The binder covers one face of a helix on cobalt-precorrin-2 C(20)-methyltransferase from Bacillota, along with a neighbouring strand and loops. Greasy side chains lie among charged ones on this surface.

Target sequence: MGKLYGIGVGSGDSDLLTIRAVRTLEKLDVLYTPQAKKGGESTAMGIVSDYLREDLIVKERHFPMNYNDDEKIEAWDMISREIEIDVKEGLHVGFITLGDPMVYSTYVYLLERLINKIEIETIPGISSFINISSSNNFPLVMDRESLAVVSCTDKFDRLSYYVDDFDCLVLMKVYKNFKDVVDLIVKKELSKNAIMVSNSSMENEIVYEDISEALKLEKVPYFSTILINKKWKRK

The binder is a nanobody with three binding loops, CDR1 to CDR3, and it starts as: QWQLVESGGGLVQAGGSLRLSCTASGFTFNDYLMGWYRQTAGNEREWVAFITNRKGSIYADSVKGRFTISRDNAKNTVYLQMNSLKPEDTAVYYCAALGLYSSDVSWGQGTPVTVSS

The predicted pose of the binder on its target:
């Protein structure tokens, strides 16, 4: 009767919303959106605000990021039960997320709890690394080439092996370890094969076409992504 | 500062009934999601029942048809009416709350329920 819609809203610009995402947003009865830390409006909400019905119920939640915290697991369980009730009462319920719902999104926590209990429709969105690739004319993979998409939050030890084994790498969320990551790229003689973009498609976007210049920075923003293509070299 | 306090537990014979209450003090919880959980010694905590701020409810399969969750927002109280009790329902029962702006579930201290055969 109702449905849960997992909606990818892209990576900053509202003109990167898909037509399907816009049409879905316009029919929602309830929208779940991440609350921005420290009380600000979420980036995802800013992207979609013009497409929402005036009578839409908006539910802002702090969505836990950690997998192994028992209190966070219980919060996801309770939120999932709320959504289950809303959908079974005939409501169209949306969950928006930056980028795509299937790529490093907490939407998967709802999906795994609800996929066998209610009707679900997942709406694709443009992942940040796809937008970075396209907007900088930096290709990813062709033919028999391989791609690895890796989150670089805490586990650096395996990165050297990924760089050796794959033709193209997408290194997401490099902010905690970014100097070590850049040092590795320089050591592997891949600095001319790499690009770093911070806050892609946002007002404060920064592009580092020469990634060695990032070594001068003390820190980088949370939304920092490095692309490496071993067959694409800056001239 | 604020707490969840369960009451109404005790000893009851199989087939009997108990009504558990969970009252919030120090805040109003009109917009809170509320649940009941239970735990036996040596086991993980088990979800029992859940109710939204709009009084929509769902139940674990093991208690469906026997237990009823309800809430009185004016009294900051959620209830669990437990009928047709079985020895398997013996556990410590916990109230849980999740607020609109919180990612952490708040727990009561628990109230023991013993169902004798």
């Amino acid at each position: 009767m109702g449905k849960l819609y997992g909606i990818g809203v892209g990576s900053g610009d509202s003109d990167l919303l898909t037509i399907r995402a816009v049409r879905t947003l316009e029919k929602l009865d309830v929208l779940y959106t991440p609350q921005a830390k420290k009380g600000g409006e979420s980036t995802a909400m800013g992207i979609v605000s013009d497409y929402l019905r005036e009578d839409l119920i908006v539910k802002e939640r702090h969505f836990p990021m950690n997998y192994n915290d028992d209190e966070k697991i219980e919060a996801w369980d309770m939120i999932s039960r709320e959504i289950e009730i809303d959908v079974k009462e005939g409501l169209h319920v949306g969950f928006i997320t930056l980028g795509d719902p299937m790529v490093y999104s907490t939407y998967v926590y709802l999906l795994e709890r609800l996929i066998n209990k209610i009707e679900i429709e997942t709406i694709p969105g443009i992942s940040s690394f796809i937008n970075i690739s396209s907007s900088n004319n930096f290709p990813l993979v062709m033919d028999r080439e391989s791609l690895a998409v890796v989150s670089c939050t805490d586990k650096f030890d395996r990165l050297s092996y990924y760089v050796d084994d794959f033709d193209c790498l997408v290194l997401m969320k490099v902010y905690k370890n970014f100097k070590d990551v850049v040092d590795l790229i320089v050591k592997k003689e891949l600095s001319k094969n790499a690009i770093m973009v911070s806050n892609s498609s946002m007002e404060n976007e920064i592009v580092y076409e020469d990634i060695s210049e990032a070594l001068k920075l003390e820190k980088v923003p949370y939304f920092s992504t490095i692309l490496i293509n071993k067959k694409w070299k800056r001239k | 500062q604020w707490q969840l306090v369960e009451s109404g537990g005790g000893l009851v014979q199989a087939g009997g009934s108990l009504r558990l209450s969970c009252t919030a003090s120090g805040f109003t919880f009109n917009d809170y999601l509320m649940g009941w959980y239970r735990q036996t010694a040596g086991n993980e905590r088990e979800w029992v029942a859940f109710i939204t701020n709009r009084k929509g409810s769902i139940y674990a399969d093991s208690v469906k048809g026997r237990f009823t969750i309800s809430r009185d927002n004016a009294k900051n109280t959620v209830y669990l009416q437990m009928n047709s009790l079985k020895p398997e329902d013996t556990a410590v029962y916990y109230c849980a709350a999740l607020g609109l702006y919180s990612s952490d579930v708040s727990w009561g201290q628990g109230t023991p329920v013993t169902v004798s055969s």

All structures and binding effects described here come from computation, not experiment. Residues are numbered sequentially along each chain, not by an antibody scheme, and edits always concern the binder.

## Mutant 1

Problem: How do R54D and I58K in CDR2, with Y101S in CDR3, affect the starting design?

Solution: They are predicted to impair binding severely. Originally, R54 forms salt bridges with target D86 and E89, I58 rests on target R81 and I85, and Y101 meets target Q35. The mutant cannot be placed reliably. Both new charges would face like charges, although no single edit can be blamed.

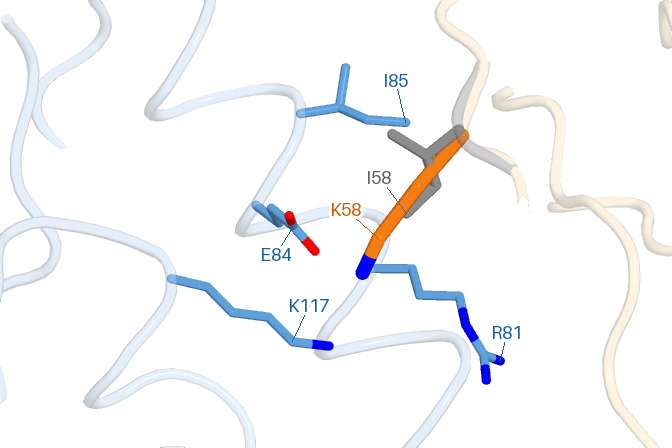
I58K is overlaid on the earlier pose near target R81, E84 and I85, with the old side chain gray, the new one orange and target residues blue. The close-ups each come from a single predicted structure, whose polar contacts are dashed; the discussion ignores those that don't recur across predictions.

## Mutant 2

Problem: What do three tryptophans, G56W, L100W and S103W, do?

Solution: The model makes binding far less likely. Beforehand, G56 grazes target I85 and E89, L100 brushes target E60 and R61, and S103 sits against target H62 and P64. No dependable pose remains, perhaps because the rings need too much room.

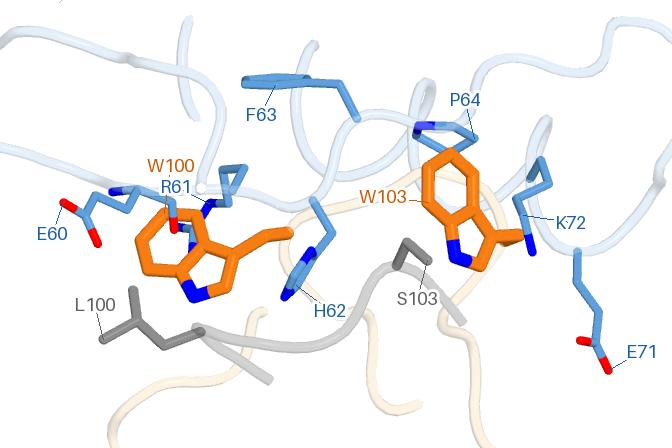
L100W and S103W are superimposed on the earlier pose beside target R61, H62 and P64.

## Mutant 3

Problem: What about G56A alone, in CDR2?

Solution: It is predicted to be very harmful, leaving the binder's placement uncertain. Glycine's faint contacts with target I85 and E89 do not explain this. The loop may need a backbone shape that glycine adopts most easily.

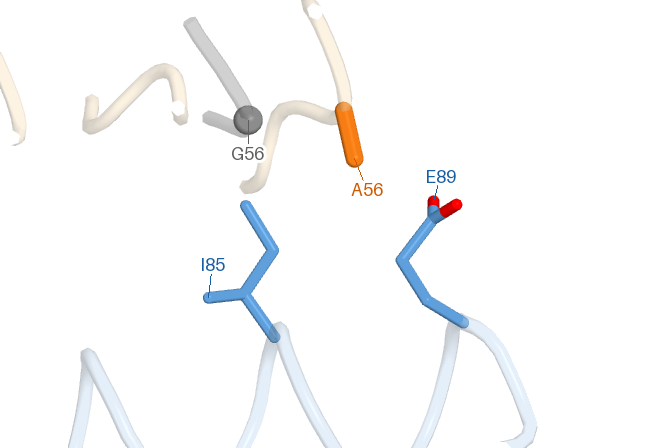
G56A appears with target I85 and E89.

## Mutant 4

Problem: How does F50N, replacing a CDR2 ring with an amide, fare?

Solution: It is predicted to impair binding. F50 spans target M78, R81, E82 and I85, whereas the mutant has no trustworthy pose. A small polar group probably cannot cover this much of the helix.

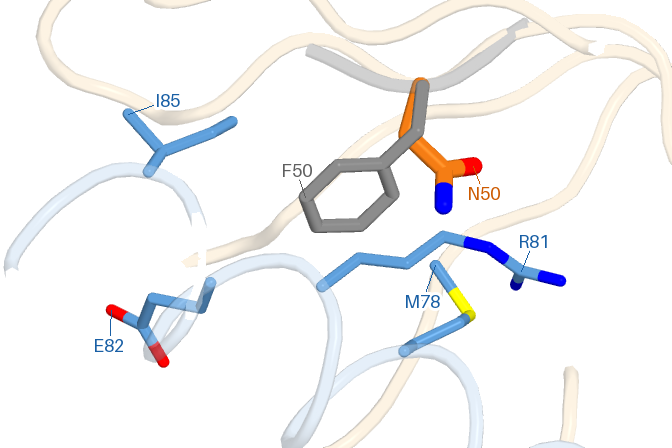
F50N is laid onto the earlier pose against target M78, R81, E82 and I85.

## Mutant 5

Problem: What follows from pairing G35Y in CDR1 with G56A?

Solution: The pair is less likely to bind, by the model. Binder G35 only skims target M78, as G56 does target I85 and E89, and the new contacts are uncertain. G56A is already unfavorable alone, so the tyrosine need not be at fault.

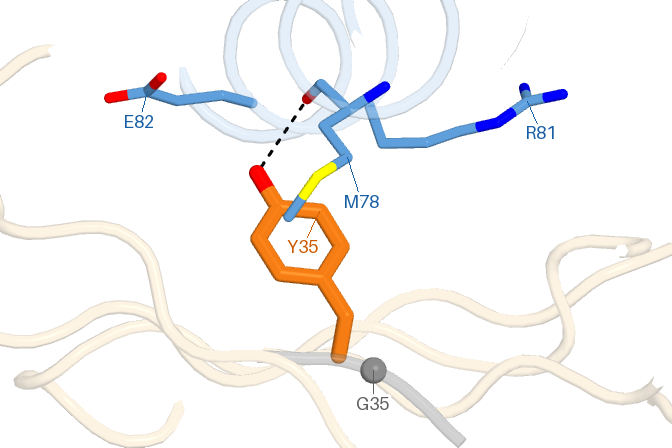
G35Y is shown beside target M78, R81 and E82.

## Mutant 6

Problem: What happens when L33D puts an acid in CDR1?

Solution: The edit is predicted to be very harmful. L33 leans on target M78 and E82, and with aspartate no reliable pose emerges. Repulsion from that glutamate is a plausible cause.

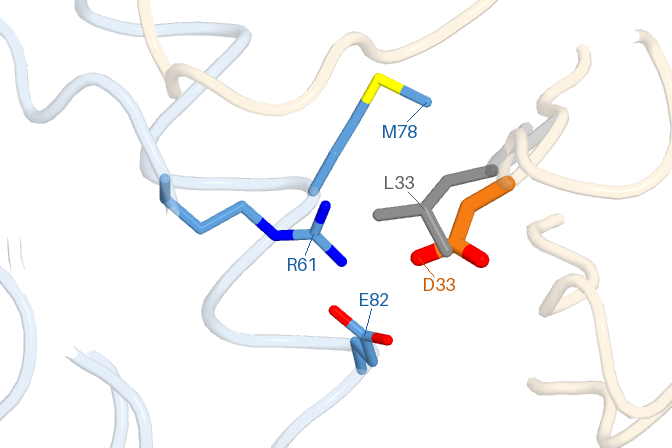
L33D is overlaid on the earlier pose near target R61, M78 and E82.

## Mutant 7

Problem: How does R54Y, removing a CDR2 charge, affect binding?

Solution: It is predicted to improve binding and becomes the running best. Arginine pairs with target D86 and E89 but lies near positive target K59. Tyrosine hydrogen-bonds to both K59 and D86, probably relieving repulsion. Elsewhere, L100 gains contact with target R61 and S103 with target K72, while L33 leaves target M78.

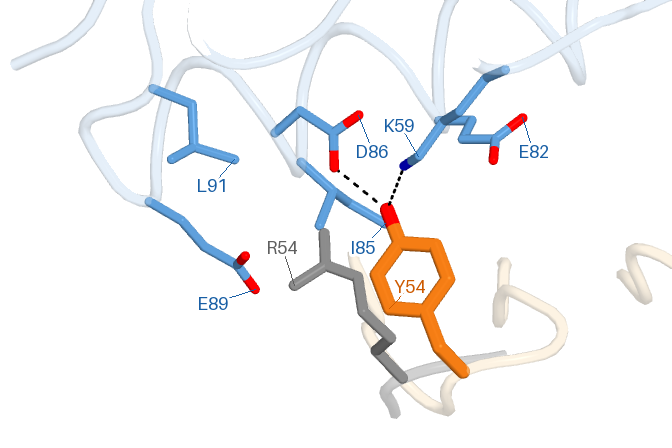
R54Y appears among target K59, D86 and E89.

## Mutant 8

Problem: What does trimming CDR3 with S103G do?

Solution: It is predicted to be harmless, but is not kept. Serine lies against target H62, P64 and K72, while glycine only brushes target H62 and A75. Binder D104 loses its salt bridge to target K72, perhaps offset by V105 reaching target E71.

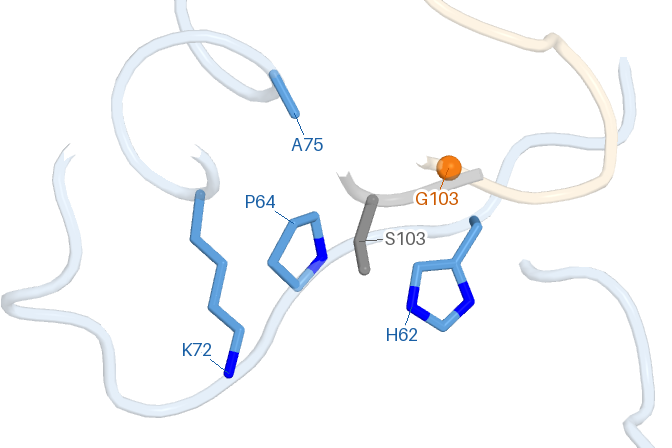
S103G is shown with target H62, P64, K72 and A75.

## Mutant 9

Problem: How do T52M and I58T in CDR2 combine with S103W?

Solution: Binding becomes far less likely, by the model. In the running best, T52 touches target E82, I58 covers target R81, E84 and I85, and S103 meets target H62, P64 and K72. The mutant's placement is unresolved. Crowding by W103, shared with mutant 2, is one possibility.

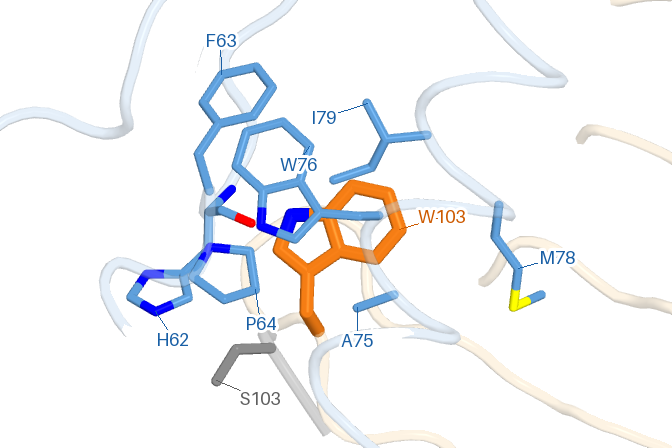
S103W is superimposed on the earlier pose near target H62, P64 and A75.

## Mutant 10

Problem: What comes of I58L with the CDR3 edits L100Q and D104R?

Solution: Together they are predicted to be helpful, and all three join the running best. L58 keeps isoleucine's partners. Q100 hydrogen-bonds to the backbone of target E60, giving up leucine's packing on target R61 and backbone bond to target H62. R104 trades a salt bridge with target K72 for one with target D69, and lies along target E71 and K72.

Binder Y101 and V105 gain hydrogen bonds to target E60 and E71 respectively, and L33 regains target M78, though S103 loses target K72. Arginine may suit this acidic patch, but its contribution is not isolated.

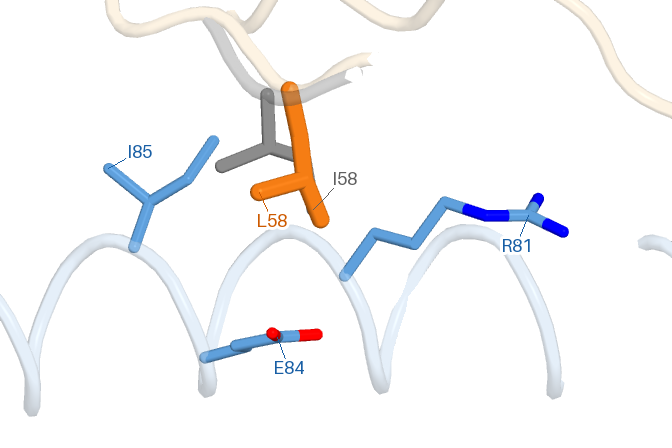
I58L appears against target R81, E84 and I85.

## Mutant 11

Problem: What happens when Y54A removes the tyrosine ring?

Solution: Predicted binding is about unchanged, and Y54 stays. Alanine loses the hydrogen bonds to target K59 and D86, while target E71 gains a salt bridge to binder R104 and loses a hydrogen bond to binder W107. The benefit of R54Y may therefore come mostly from removing arginine.

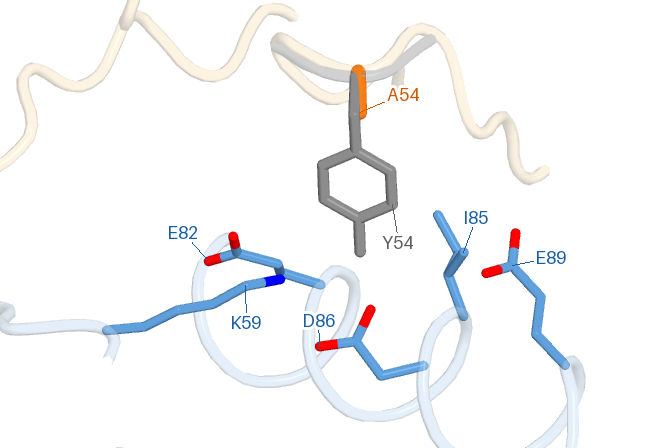
Y54A is shown near target K59, D86 and E89.

## Mutant 12

Problem: How do M34A in CDR1 and Q100Y in CDR3 fare?

Solution: This mutant is more likely to bind, by the model, and becomes the running best. Binder position 34 hardly reaches target M78 before or after. Y100 gives up the bond to target E60, but rests on target R61, hydrogen-bonds to it and restores the backbone bond with target H62. Aromatic rings often suit arginine, though either edit could contribute.

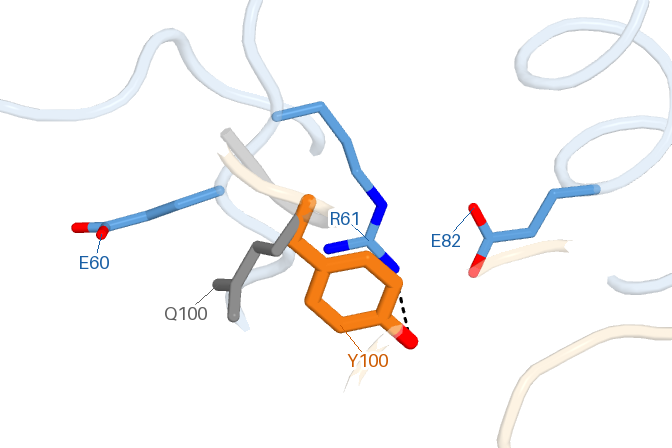
Q100Y appears beside target E60, R61 and E82.

## Mutant 13

Problem: What do L33N in CDR1 and S57F in CDR2 do?

Solution: They are predicted to be harmless, and neither is carried forward. N33 replaces packing on target M78 and E82 with a hydrogen bond to E82, which may compensate. Binder position 57 still only grazes target I85, and L98 loses target I79.

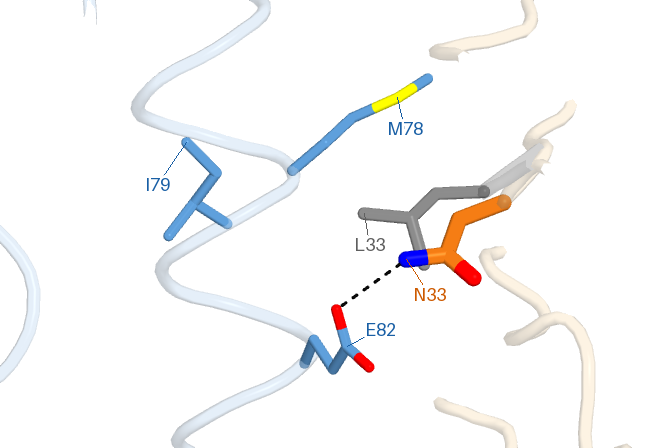
L33N is shown with target M78, I79 and E82.

## Mutant 14

Problem: What about L33I, L58S and V105H, one edit in each loop?

Solution: The combination is predicted to impair binding greatly. Beforehand, L33 and L58 lie on the target helix, while V105 nestles against target E74, A75 and M78 and shares a backbone bond with target E71. No credible pose survives. Serine may cover too little, or histidine may be too bulky.

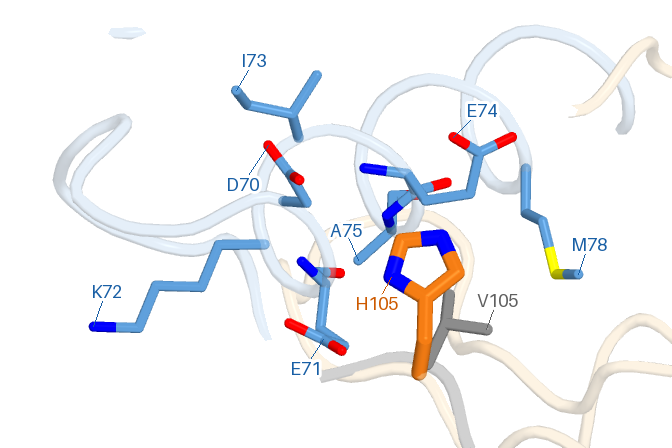
V105H is laid onto the earlier pose among target E71, E74, A75 and M78.

## Mutant 15

Problem: How does L33V fare alongside S102R in CDR3?

Solution: The pair is predicted to be harmful. The shorter valine keeps target M78 but loses target E82, while binder position 102 scarcely meets target H62 either way. Lost packing may matter, although the added charge could too.

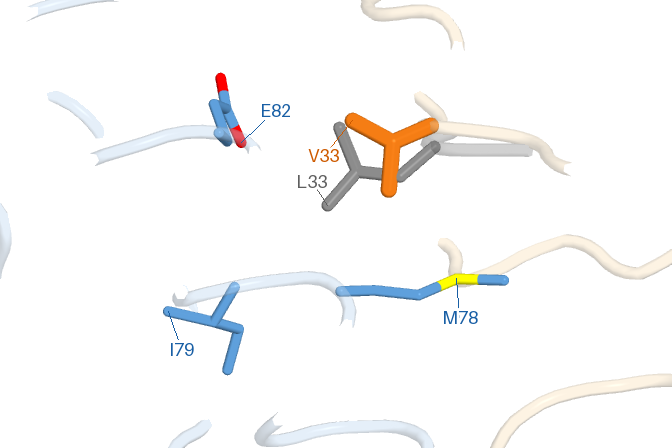
L33V appears near target M78, I79 and E82.

## Mutant 16

Problem: What results from L33F with two CDR3 lysines, S103K and R104K?

Solution: By the model, this mutant is far less likely to bind. F33 adds contact with target R61, but K103 loses target P64, and K104 keeps the salt bridge to target E71 without that to target D69. Binder T52 and L98 lose target E82 and I79 respectively, and V105 loses its backbone bond, suggesting a widely disturbed fit.

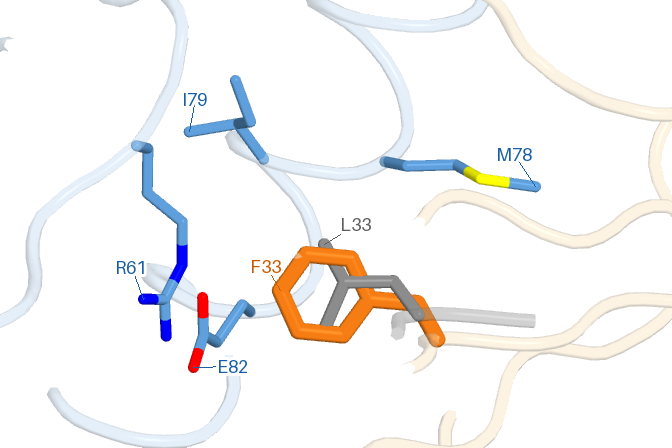
L33F is shown among target R61, M78, I79 and E82.

## Mutant 17

Problem: What does A97F do at the base of CDR3?

Solution: It is predicted to be harmless, and the running best stands. Alanine just reaches target M78, while phenylalanine makes no lasting target contact, so this position probably contributes little.

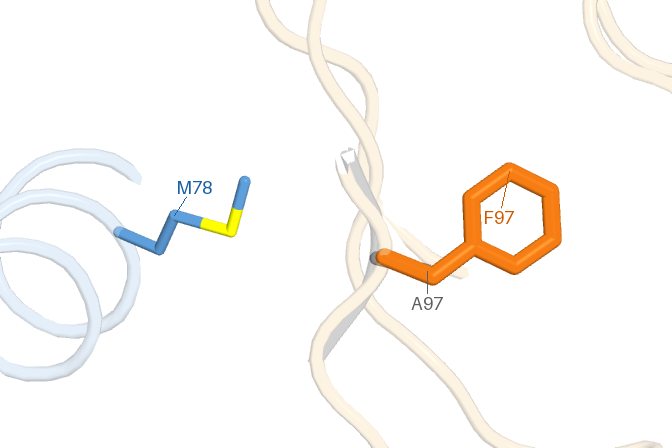
A97F appears with target M78.

## What the target favors

The overall best is mutant 12, predicted to bind far better than the starting design. It carries M34A, R54Y, I58L, L100Y and D104R.

Final sequence: QWQLVESGGGLVQAGGSLRLSCTASGFTFNDYLAGWYRQTAGNEREWVAFITNYKGSLYADSVKGRFTISRDNAKNTVYLQMNSLKPEDTAVYYCAALGYYSSRVSWGQGTPVTVSS

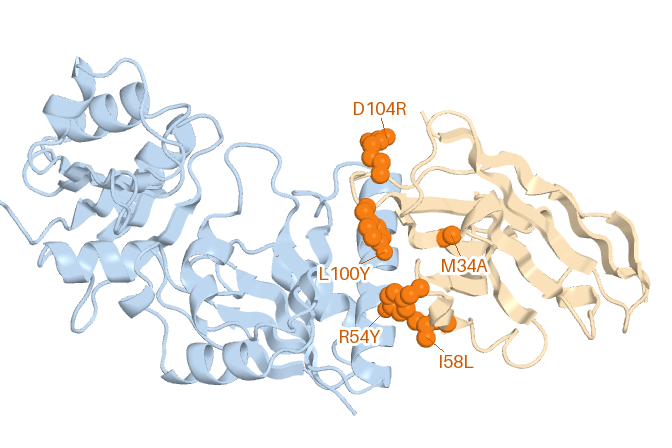
The final complex has the target in pale blue and the binder in pale orange, with side chains that differ from the start as orange spheres.

The predictions favor hydrophobic cover for the target helix from A75 to I85, supplied by binder L33, F50, L58, L98 and V105. The binder's framework aromatics Y37, W47 and W107 add contacts around target E74 and R81, though no mutant tests them. At the edges, the favored design has an uncharged residue at 54, tyrosine at 100 beside target R61, and arginine at 104 facing target D69 and E71. The last two choices rest on combined edits.

The predictions also favor keeping glycine at binder position 56 and probably a small residue at 103. They argue against an acid at 33, a small polar replacement for F50 and, less certainly, extra bulk at 103 or 105.